Worked problems on a designed minibinder for a fish C-type lectin domain

The target is a C-type lectin domain-containing protein from Percomorphaceae, possibly shown as only one domain of the full protein.

Target sequence: QCSRCLPGWKEHASRCFFLSSVDKTWENARINCLDHKGDLAVVHNAEDQAFLTNMTFQFKKANPAWIGLQDLVKEGNFFWVNGDKLKLDVRFWRPGEPNNSVATWDTDQAGQDCVSMVPPDVVGPEGWMNNWDDISCTGKRHYICE

Starting binder, 88 residues: GREEIVKKLKKAKKMLKKVMKEDGIEEYYINFAQEMFDWMAEMVENGKVDKITLIVMIYFLKFVVDQLEGEEELKSLLREIIEDLKNL

In silico complex, binder last:
């Protein structure tokens, strides 16, 4: 059989994507993707976002999953793993995200923020698309490689 | 046309609810799916299908097809709706 993608990987827009079966921290997830000669998934447009939502959502459960977006260098400045800055017109944040997690709080610890796609909690089309959550990079979640 | 797509969406909505209940799917997910079909029908009926709306409709319907085991009549109907939407 002539498959463009390895077994277990799904084709979209001439790229191949894989949803992990295990949870890892963002860094360890990225390492796993790199070991497969890829990286964490990058969202370039609405079609990518809709496709990736399909990978993470199931009627019986949702599989929240890391994507390749983070603000590790400077809080609030989000970059993709390919080095691109997050574009103004390609943003699919949950309502109220990203939240302010800088050290203006009473603690002197602000977790590094990485971006996960999470199950929709808003009914309708915005809920399907707007599902990015910025959370501590040390949390463990499924992840999507491309 | 629009009227035919709306009829198909309403039929698929009913068929999917029955399947999801039979499969023991939680009411939260059943209600979410039902509301998505209502939203799609409303947008098609009122001629409000812009590019982003179309993307969401098509991908949601593909997601539904992928979640079904068996249910070939429902899958066929969903695939018809997808093709009809692409030709709007």
């Amino acid at each position: 059989q002539c498959s463009r993608c390895l077994p277990g990987w799904k084709e979209h827009a001439s790229r191949c994507f894989f949803l992990s079966s295990v949870d890892k921290t963002w860094e360890n997830a990225r390492i796993n993707c790199l070991d497969h000669k890829g990286d964490l998934a990058v969202v370039h447009n609405a079609e990518d976002q809709a496709f990736l939502t399909n990978m993470t959502f199931q009627f019986k459960k949702a599989n929240p999953a890391w994507i390749g977006l983070q603000d590790l260098v400077k809080e609030g400045n989000f970059f993709w793993v390919n080095g691109d800055k997050l574009k103004l017109d390609v943003r699919f944040w949950r309502p109220g995200e990203p939240n302010n997690s800088v050290a203006t709080w009473d603690t002197d610890q602000a977790g590094q923020d990485c971006v996960s796609m999470v199950p929709p909690d808003v009914v309708g089309p915005e809920g399907w698309m707007n599902n990015w959550d910025d959370i501590s990079c040390t949390g463990k979640r499924h992840y999507i490689c491309e | 046309g629009r009227e035919e797509i709306v009829k198909k969406l309403k039929k698929a909505k009913k068929m999917l609810k029955k399947v999801m209940k039979e499969d023991g799917i939680e009411e939260y997910y059943i209600n979410f799916a039902q509301e998505m079909f209502d939203w799609m029908a409303e947008m098609v009926e009122n001629g409000k299908v812009d590019k982003i709306t179309l993307i969401v409709m098509i991908y949601f319907l593909k997601f539904v097809v992928d979640q079904l085991e068996g249910e070939e009549e429902l899958k066929s109907l969903l695939r018809e709706i997808i093709e009809d939407l692409k030709n709007l």

Every structure and every binding outcome below was computed, the outcomes being estimated from predicted interfaces, and nothing here has been measured.

Q: Take the starting binder as the first reference. Assume M to D at position 36, in helix 2, and F to Y at position 60, in helix 3, were introduced together. Is binding to the target predicted to drop?

A: Yes, predicted to drop, and by a large margin. In the reference, M36 lies lightly against the target's G124 and W128, and F60 rests on W128. The mutant gives no reliable modelled complex, so its new contacts can't be read. A likely reason is that D36 puts a negative charge beside a greasy surface, though the two mutations aren't separated. The starting binder remains the reference.

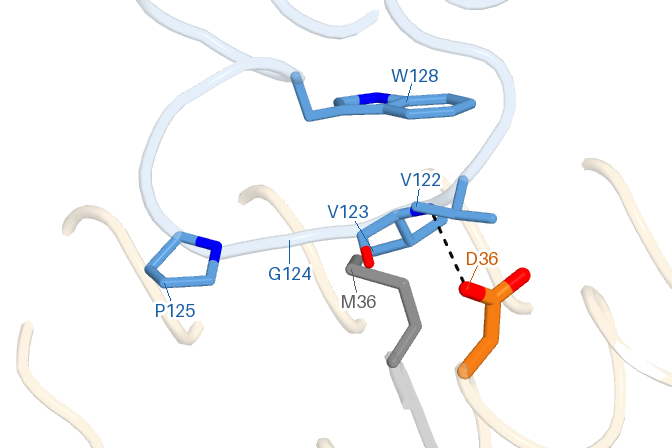
Close-up of M to D at position 36, with the old side chain in gray, the new one in orange and the target's V122, V123, G124, P125 and W128 in blue. Throughout, dashed lines are the polar contacts of just the one model drawn; some don't hold up in repeat predictions, and the text doesn't count them.

Q: Can you tell me, please, whether predicted binding to the target gets worse or better with the mutant carrying Y to T at position 59 and Q to E at position 67, both in helix 3?

A: Better, most likely. Y59 covers the target's A50, F51 and N54, while T59 keeps only A50. Q67 hydrogen-bonds through its side chain to the backbone of F59 and also rests on that ring; E67 instead forms a salt bridge with the target's K10. Opposite charges attract, so E67 may well help, but the pair was tested together and the smaller T59 may matter too. Both mutations are carried forward, and this mutant becomes the reference.

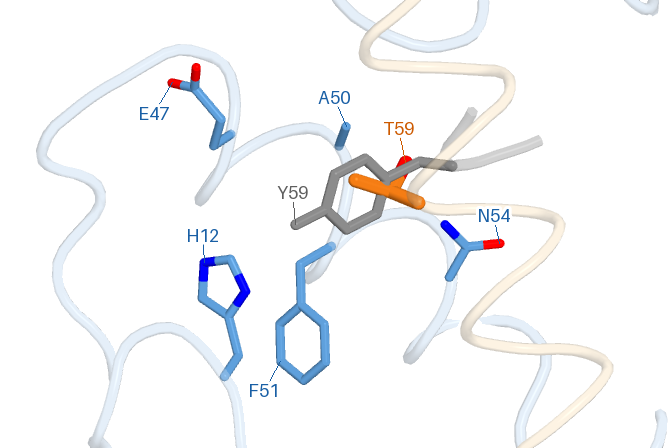
Close-up of Y to T at position 59, with the target's H12, E47, A50, F51 and N54.

Q: Does the mutant with E to N at position 35, in helix 2, and E to N at position 67, in helix 3, weaken or strengthen the predicted association of the binder with the target?

A: It weakens it, by prediction. Residue 35 only grazes the target's V123, before and after. At position 67 the salt bridge to K10 gives way to a hydrogen bond with the same lysine. Asparagine has no charge, so it probably holds a lysine less firmly than glutamate does. Neither mutation is kept.

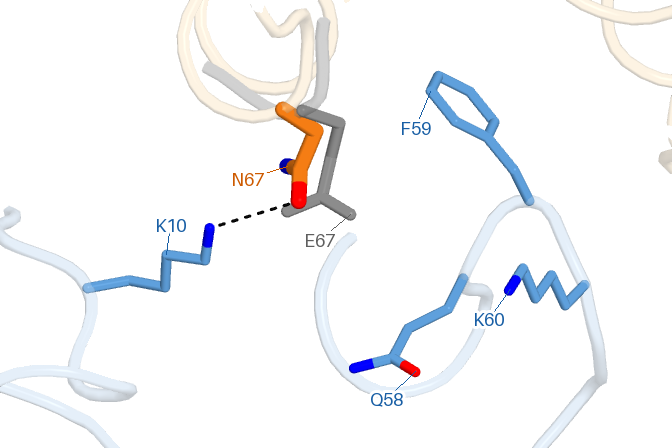
Close-up of E to N at position 67, with the target's K10, Q58, F59 and K60.

Q: Following I to L at position 25, in a loop, and I to L at position 55, in helix 3, how does the mutant compare with the reference in its predicted binding to the target?

A: It is predicted to bind worse than the reference. The contacts don't explain why. L25 still rests on the target's K60, as I25 does, and L55 keeps A46 and E47 while adding A50. Leucine and isoleucine are equally greasy and differ only in shape, so a subtle misfit is possible, but the model doesn't show one. The reference keeps both isoleucines.

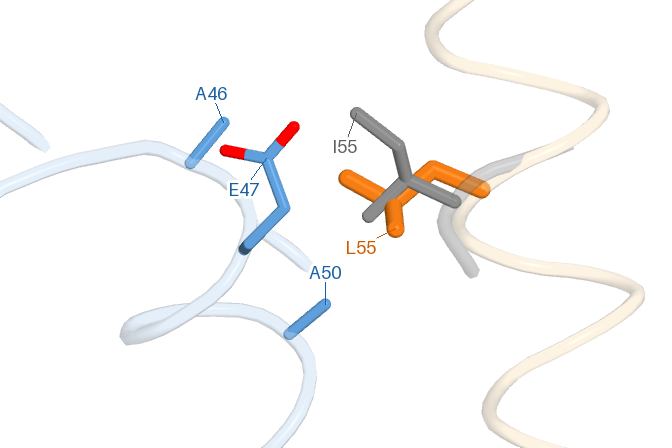
Close-up of I to L at position 55, with the target's A46, E47 and A50.

Q: Would Y to D at position 29 and E to Y at position 35, both in helix 2, be a gain or a loss for predicted binding to the target?

A: A loss, and a large one, by prediction. Y29 lies over the target's K60, K61 and A62 and hydrogen-bonds through its side chain to the backbone of A62. E35 only grazes V123. The mutant has no dependable modelled complex. An acid near two lysines sounds attractive, but aspartate is small and has no ring, so the broad cover Y29 gives is probably lost. E35Y may share the blame. The reference is unchanged.

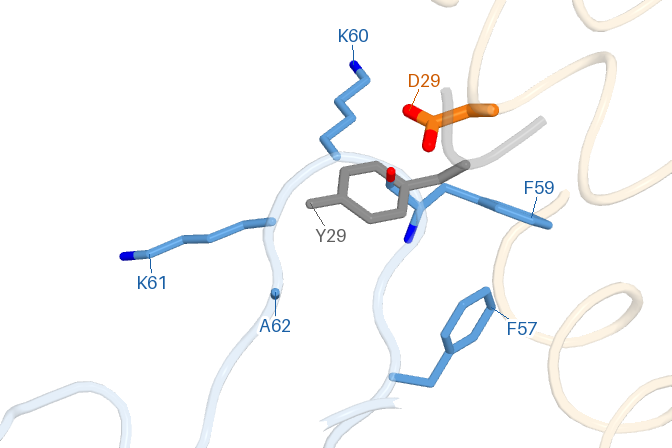
Close-up of Y to D at position 29, with the target's F57, F59, K60, K61 and A62.

Q: Assume V to Y at position 56 and F to M at position 63, both in helix 3, were introduced. Is binding to the target predicted to drop?

A: Yes, predicted to drop sharply. Yet the mutated positions look well occupied. Y56 keeps V56's contacts with the target's P125, W128 and M129 and adds a side-chain hydrogen bond to the backbone of P125. M63 touches N54, F57, F59 and W128, where F63 touches N54 and Q58. The losses are elsewhere: Y29 gives up K61 and its hydrogen bond to A62, and F32 gives up D121. The larger Y56 may disturb its surroundings, but the contacts don't settle it. Both mutations are dropped.

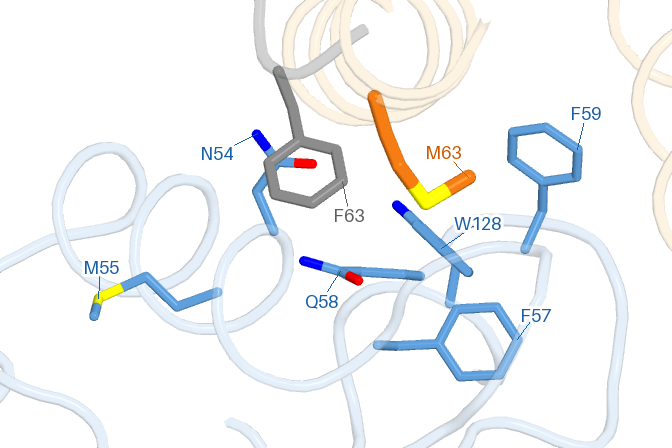
Close-up of F to M at position 63, with the target's N54, M55, F57, Q58, F59 and W128.

Q: Can you tell me, please, whether predicted binding to the target gets worse or better with the mutant carrying Y to E at position 29 and W to S at position 39, both in helix 2?

A: Much worse, most likely. Y29 covers the target's K60, K61 and A62, and W39 lies across V123, G124 and P125. No trustworthy complex is modelled for the mutant. Serine is far too small to replace a tryptophan's surface, and glutamate lacks tyrosine's ring, so both mutations plausibly hurt, in shares that can't be told apart. The reference stays.

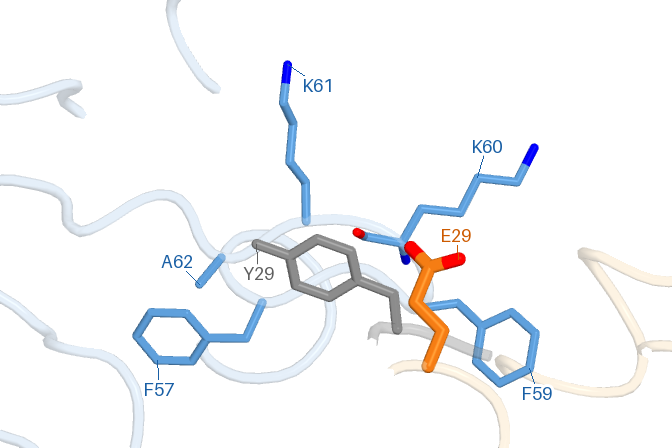
Close-up of Y to E at position 29, with the target's F57, F59, K60, K61 and A62.

Q: Does the mutant with Y to L at position 29 and E to G at position 35, both in helix 2, weaken or strengthen the predicted association of the binder with the target?

A: It does neither, by prediction. L29 loses the hydrogen bond to A62 that Y29 makes, but still rests on the target's K60 and K61 and gains F57. Nearby, the backbone of D23 now hydrogen-bonds to K60, and the side chain of Y28 to the backbone of A62. Residue 35 grazes V123 either way. A greasy side chain of fair size seems able to cover this spot without a hydroxyl. With no gain, the mutant isn't adopted.

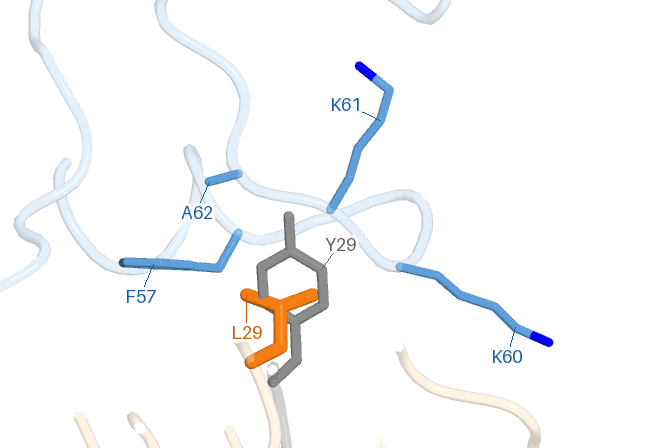
Close-up of Y to L at position 29, with the target's F57, K60, K61 and A62.

Q: Following I to L at position 52 and F to W at position 63, both in helix 3, how does the mutant compare with the reference in its predicted binding to the target?

A: It is predicted to bind comparably. I52 lightly touches the target's A46, P125 and M129; L52 sits more firmly on P125 and M129. W63 reaches F51, N54, M55 and F59, where F63 meets N54 and Q58. Tryptophan, like phenylalanine, offers a large aromatic face, which may be why the swap is tolerated. The extra contacts bring no predicted benefit, and the reference keeps I52 and F63.

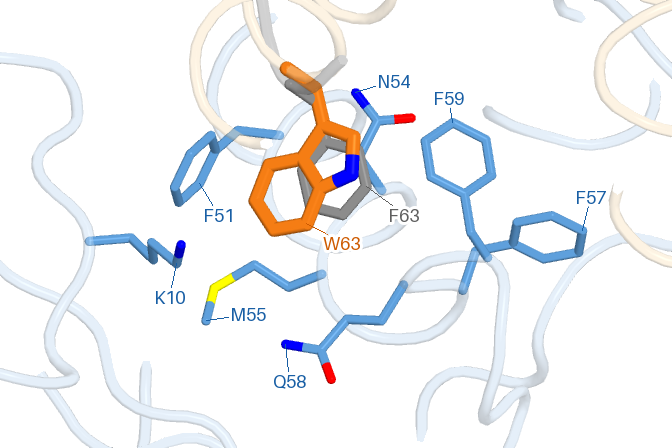
Close-up of F to W at position 63, with the target's K10, F51, N54, M55, F57, Q58 and F59.

Q: Would I to Y at position 55 and F to T at position 63, both in helix 3, be a gain or a loss for predicted binding to the target?

A: A loss, and a large one, by prediction. I55 rests on the target's A46 and E47, but Y55 touches only A50. T63 gains a hydrogen bond to N54 and contacts F57, with much less surface than F63 has. Elsewhere, F32 loses V122 and W128, and M36 loses W128. One hydrogen bond probably can't repay so much lost greasy contact. The reference is unchanged.

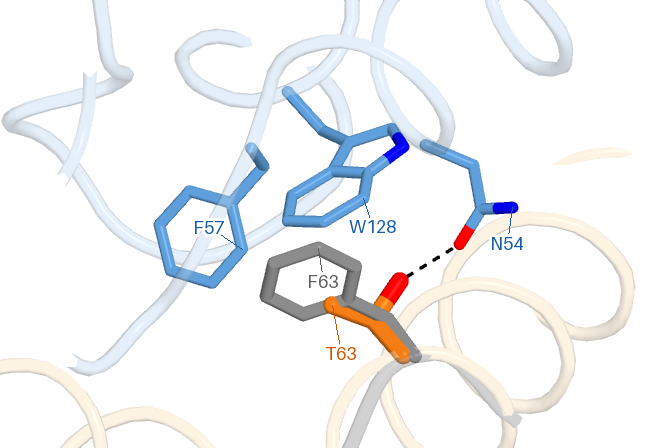
Close-up of F to T at position 63, with the old binder laid onto the new pose and the target's N54, F57 and W128.

Q: Assume Y to R at position 28, in helix 2, and F to T at position 63, in helix 3, were introduced. Is binding to the target predicted to drop?

A: Yes, predicted to drop by a large margin. Y28 only brushes the target's D121, and R28 finds no lasting partner. T63 again hydrogen-bonds to N54 and touches it, but loses Q58. Elsewhere, I55 lets go of A46 and E67 loses its salt bridge to K10. Threonine is small and partly polar, so it likely fills F63's place poorly; R28 may add to the harm. Neither mutation is kept.

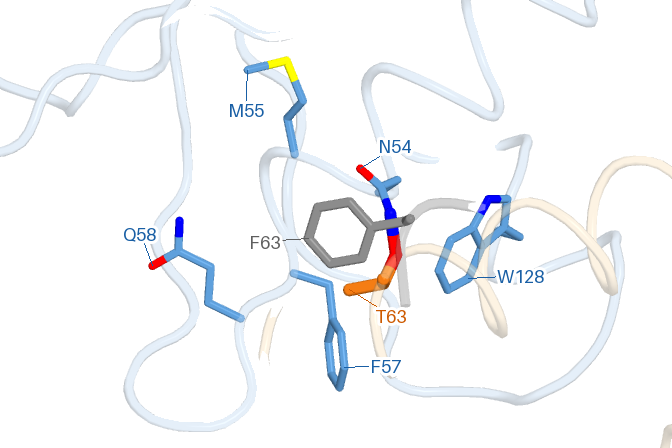
Close-up of F to T at position 63, with the target's N54, M55, F57, Q58 and W128.

Q: Can you tell me, please, whether predicted binding to the target gets worse or better with the mutant carrying F to M at position 32, in helix 2, and V to L at position 56, in helix 3?

A: Worse, most likely. F32 touches the target's F57, P120, D121, V122, V123 and W128, while M32 keeps only F57, D121 and W128. L56 holds all of V56's contacts and adds G124. The narrower reach of M32 is the likelier cause, since methionine has no flat ring to spread over these residues, but the two mutations aren't separated. The reference keeps F32 and V56.

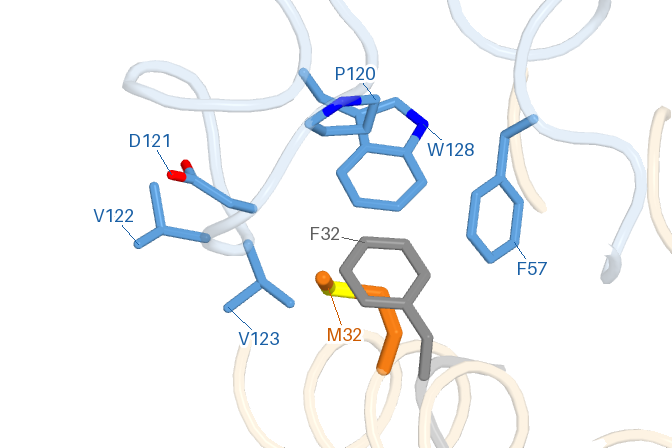
Close-up of F to M at position 32, with the target's F57, P120, D121, V122, V123 and W128.

Q: Does the mutant with Y to R at position 28 and M to S at position 36, both in helix 2, weaken or strengthen the predicted association of the binder with the target?

A: It weakens it greatly, by prediction. M36 rests on the target's V123 and W128, and S36 keeps only V123. R28 again has no lasting partner, where Y28 brushes D121. Serine is small and polar, so it probably leaves W128 poorly covered, though R28 may also contribute. The reference stays.

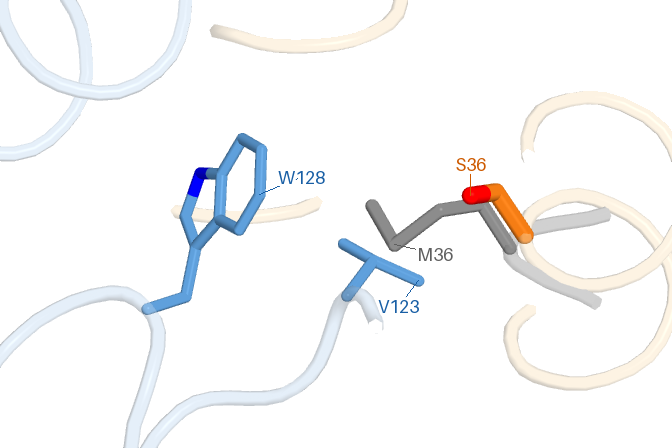
Close-up of M to S at position 36, with the target's V123 and W128.

Q: Following Y to F at position 29 and A to F at position 33, both in helix 2, how does the mutant compare with the reference in its predicted binding to the target?

A: It is predicted to bind better than the reference. F29 loses Y29's hydrogen bond to A62 but still covers the target's K60 and K61 and adds F59. A33 has no lasting contact, whereas F33 rests on F57 and F59. I25, E67 and L68 also come to touch F59. More aromatic surface near the target's own phenylalanines is a reasonable explanation, though the pair can't be split. Both mutations are carried forward, giving a new reference.

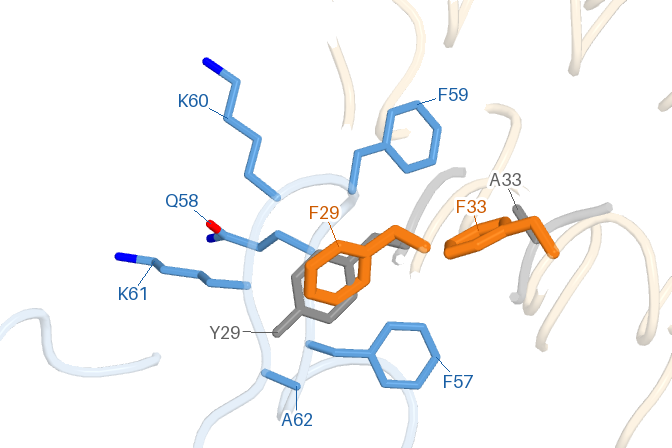
Close-up of Y to F at position 29 and A to F at position 33, with the target's F57, Q58, F59, K60, K61 and A62.

Q: Would E to Y at position 35, in helix 2, and E to M at position 67, in helix 3, be a gain or a loss for predicted binding to the target?

A: A loss, and a large one, by prediction. E67 joins a salt bridge with the target's K10 to contact with F59; M67 keeps F59 alone, because methionine has no charge to offer a lysine. Residue 35 grazes V123 either way. M20 also loses F59, F33 loses F57 and V56 loses G124. The missing salt bridge probably matters, but Y35 can't be cleared. The reference keeps both glutamates.

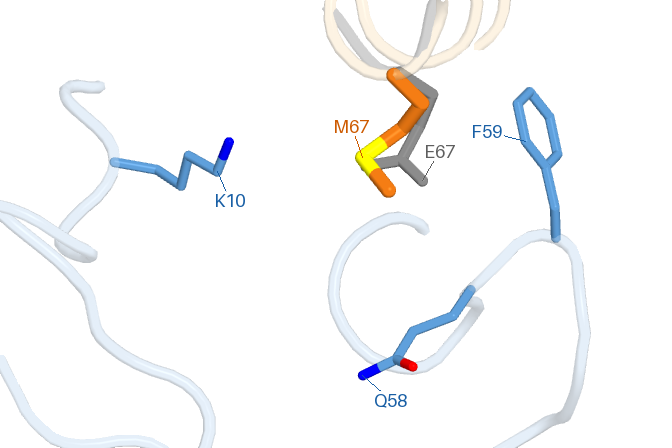
Close-up of E to M at position 67, with the target's K10, Q58 and F59.

Q: Assume M to W at position 20, in helix 1, and T to D at position 53, in helix 3, were introduced. Is binding to the target predicted to drop?

A: No, it's predicted to rise. M20 rests on the target's F59, and W20 moves to K60. Residue 53 only grazes P125 before and after. E67 gains a salt bridge and a backbone hydrogen bond, both with K60, while I25, F29 and F33 lose F59. The new charge pairing at K60 may outweigh those losses, but which mutation brings it about isn't shown. Both are carried forward into a new reference.

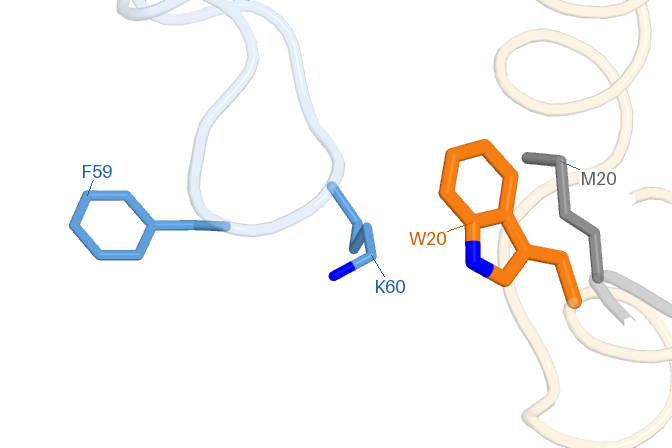
Close-up of M to W at position 20, with the target's F59 and K60.

Q: Can you tell me, please, whether predicted binding to the target gets worse or better with the mutant carrying M to F at position 36, in helix 2, and I to A at position 55, in helix 3?

A: Much worse, most likely. M36 touches the target's V123 and W128, and F36 keeps only W128. I55 rests on A46 and E47, while A55 merely grazes E47 and A50. Alanine is too small to fill isoleucine's place, and the stiffer ring at position 36 may fit less well than flexible methionine. Either could be responsible. The reference is unchanged.

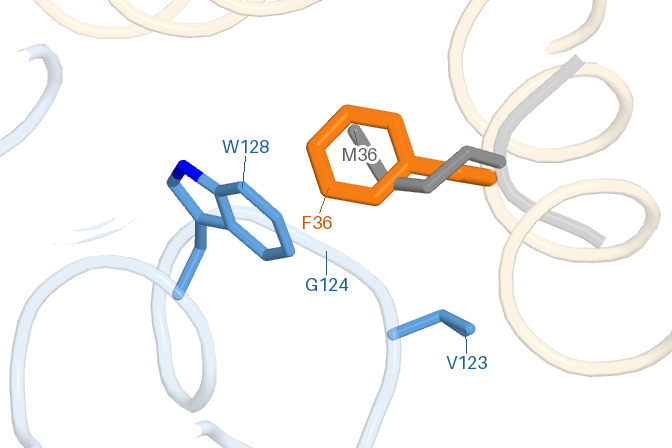
Close-up of M to F at position 36, with the target's V123, G124 and W128.

Q: Does the mutant with D to W at position 53 and T to Y at position 59, both in helix 3, weaken or strengthen the predicted association of the binder with the target?

A: It weakens it greatly, by prediction, despite added contacts. W53 rests on the target's P125, which D53 only grazes. Y59 touches H12, E47, A50 and F51, where T59 touches A50. The backbone hydrogen bond from position 59 to N54 survives, but T59's side-chain bond to N54 goes. I52 also loses P125 and M129. Two bulky side chains may crowd this helix, though the contacts don't prove it. The reference keeps D53 and T59.

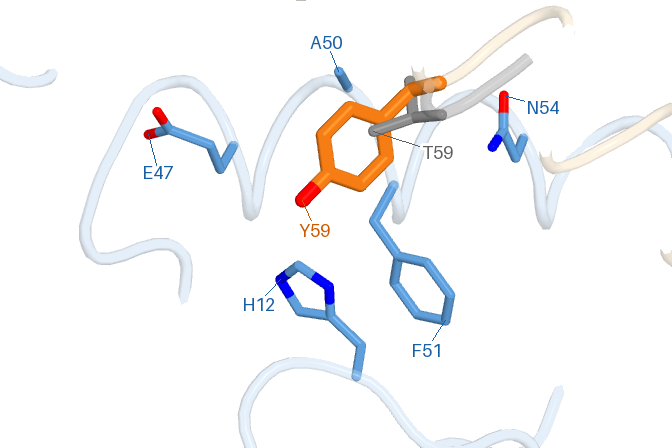
Close-up of T to Y at position 59, with the target's H12, E47, A50, F51 and N54.

Q: Following D to L at position 53 and F to N at position 60, both in helix 3, how does the mutant compare with the reference in its predicted binding to the target?

A: It is predicted to bind far worse than the reference. N60 still touches the target's W128 and adds a hydrogen bond to N54, and L53 now rests on P125. Elsewhere, W20 loses K60, F29 loses K61 and F33 loses F57. Asparagine is small and polar, so it's probably a poor stand-in for a ring against W128; L53 may also do harm. Neither mutation is kept.

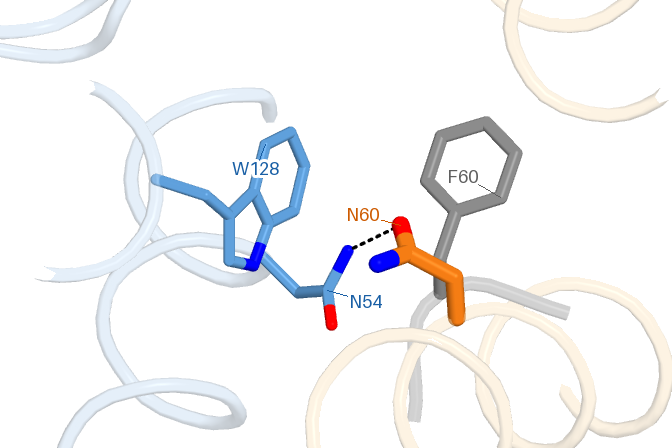
Close-up of F to N at position 60, with the target's N54 and W128.

The best design is therefore the last reference, which carries M20W, Y29F, A33F, T53D, Y59T and Q67E and is predicted to bind far better than the starting binder.

Final binder: GREEIVKKLKKAKKMLKKVWKEDGIEEYFINFFQEMFDWMAEMVENGKVDKIDLIVMITFLKFVVDELEGEEELKSLLREIIEDLKNL

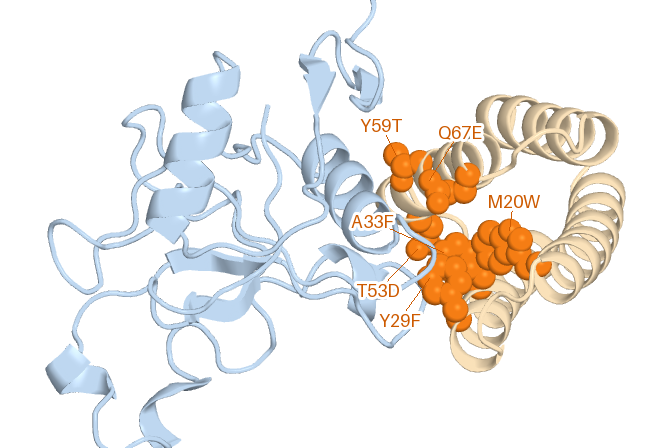
The whole final complex, with the target in pale blue, the binder in pale orange and the side chains that differ from the start as orange spheres.

What does this target want from a binder? Mutations were always tested in pairs, so each lesson about a position is an inference. The predictions favor a greasy, largely aromatic core facing the target's F57, V123, P125 and W128. F32, M36, W39, V56, F60 and F63 of the binder supply it, and no replacement tried at these positions raised predicted binding. Only tryptophan at position 63 held level. Small, polar or charged replacements there came with losses, but so did some greasy ones, such as F36 and L56, so shape seems to count as well.

Beside the target's K60 and K61, the predictions favor a greasy side chain at position 29: phenylalanine came with a gain and leucine held level, while both acids came with large losses. F33 and W20 add aromatic surface nearby. Position 67 is where a negative charge appears useful, reaching K10 or K60; asparagine and methionine there both came with losses.

Against the target's A46, E47, A50 and N54, the predictions favor isoleucine at position 55 and compact threonine at position 59, where tyrosine fared worse in both comparisons. At position 53, aspartate was part of a gain, while tryptophan and leucine came with large losses. Arginine at position 28 and tyrosine at position 35 are best avoided, since each appeared twice, both times with a large predicted loss. Finally, a longer list of contacts is no guarantee: several mutants gained contacts and were still predicted to bind worse.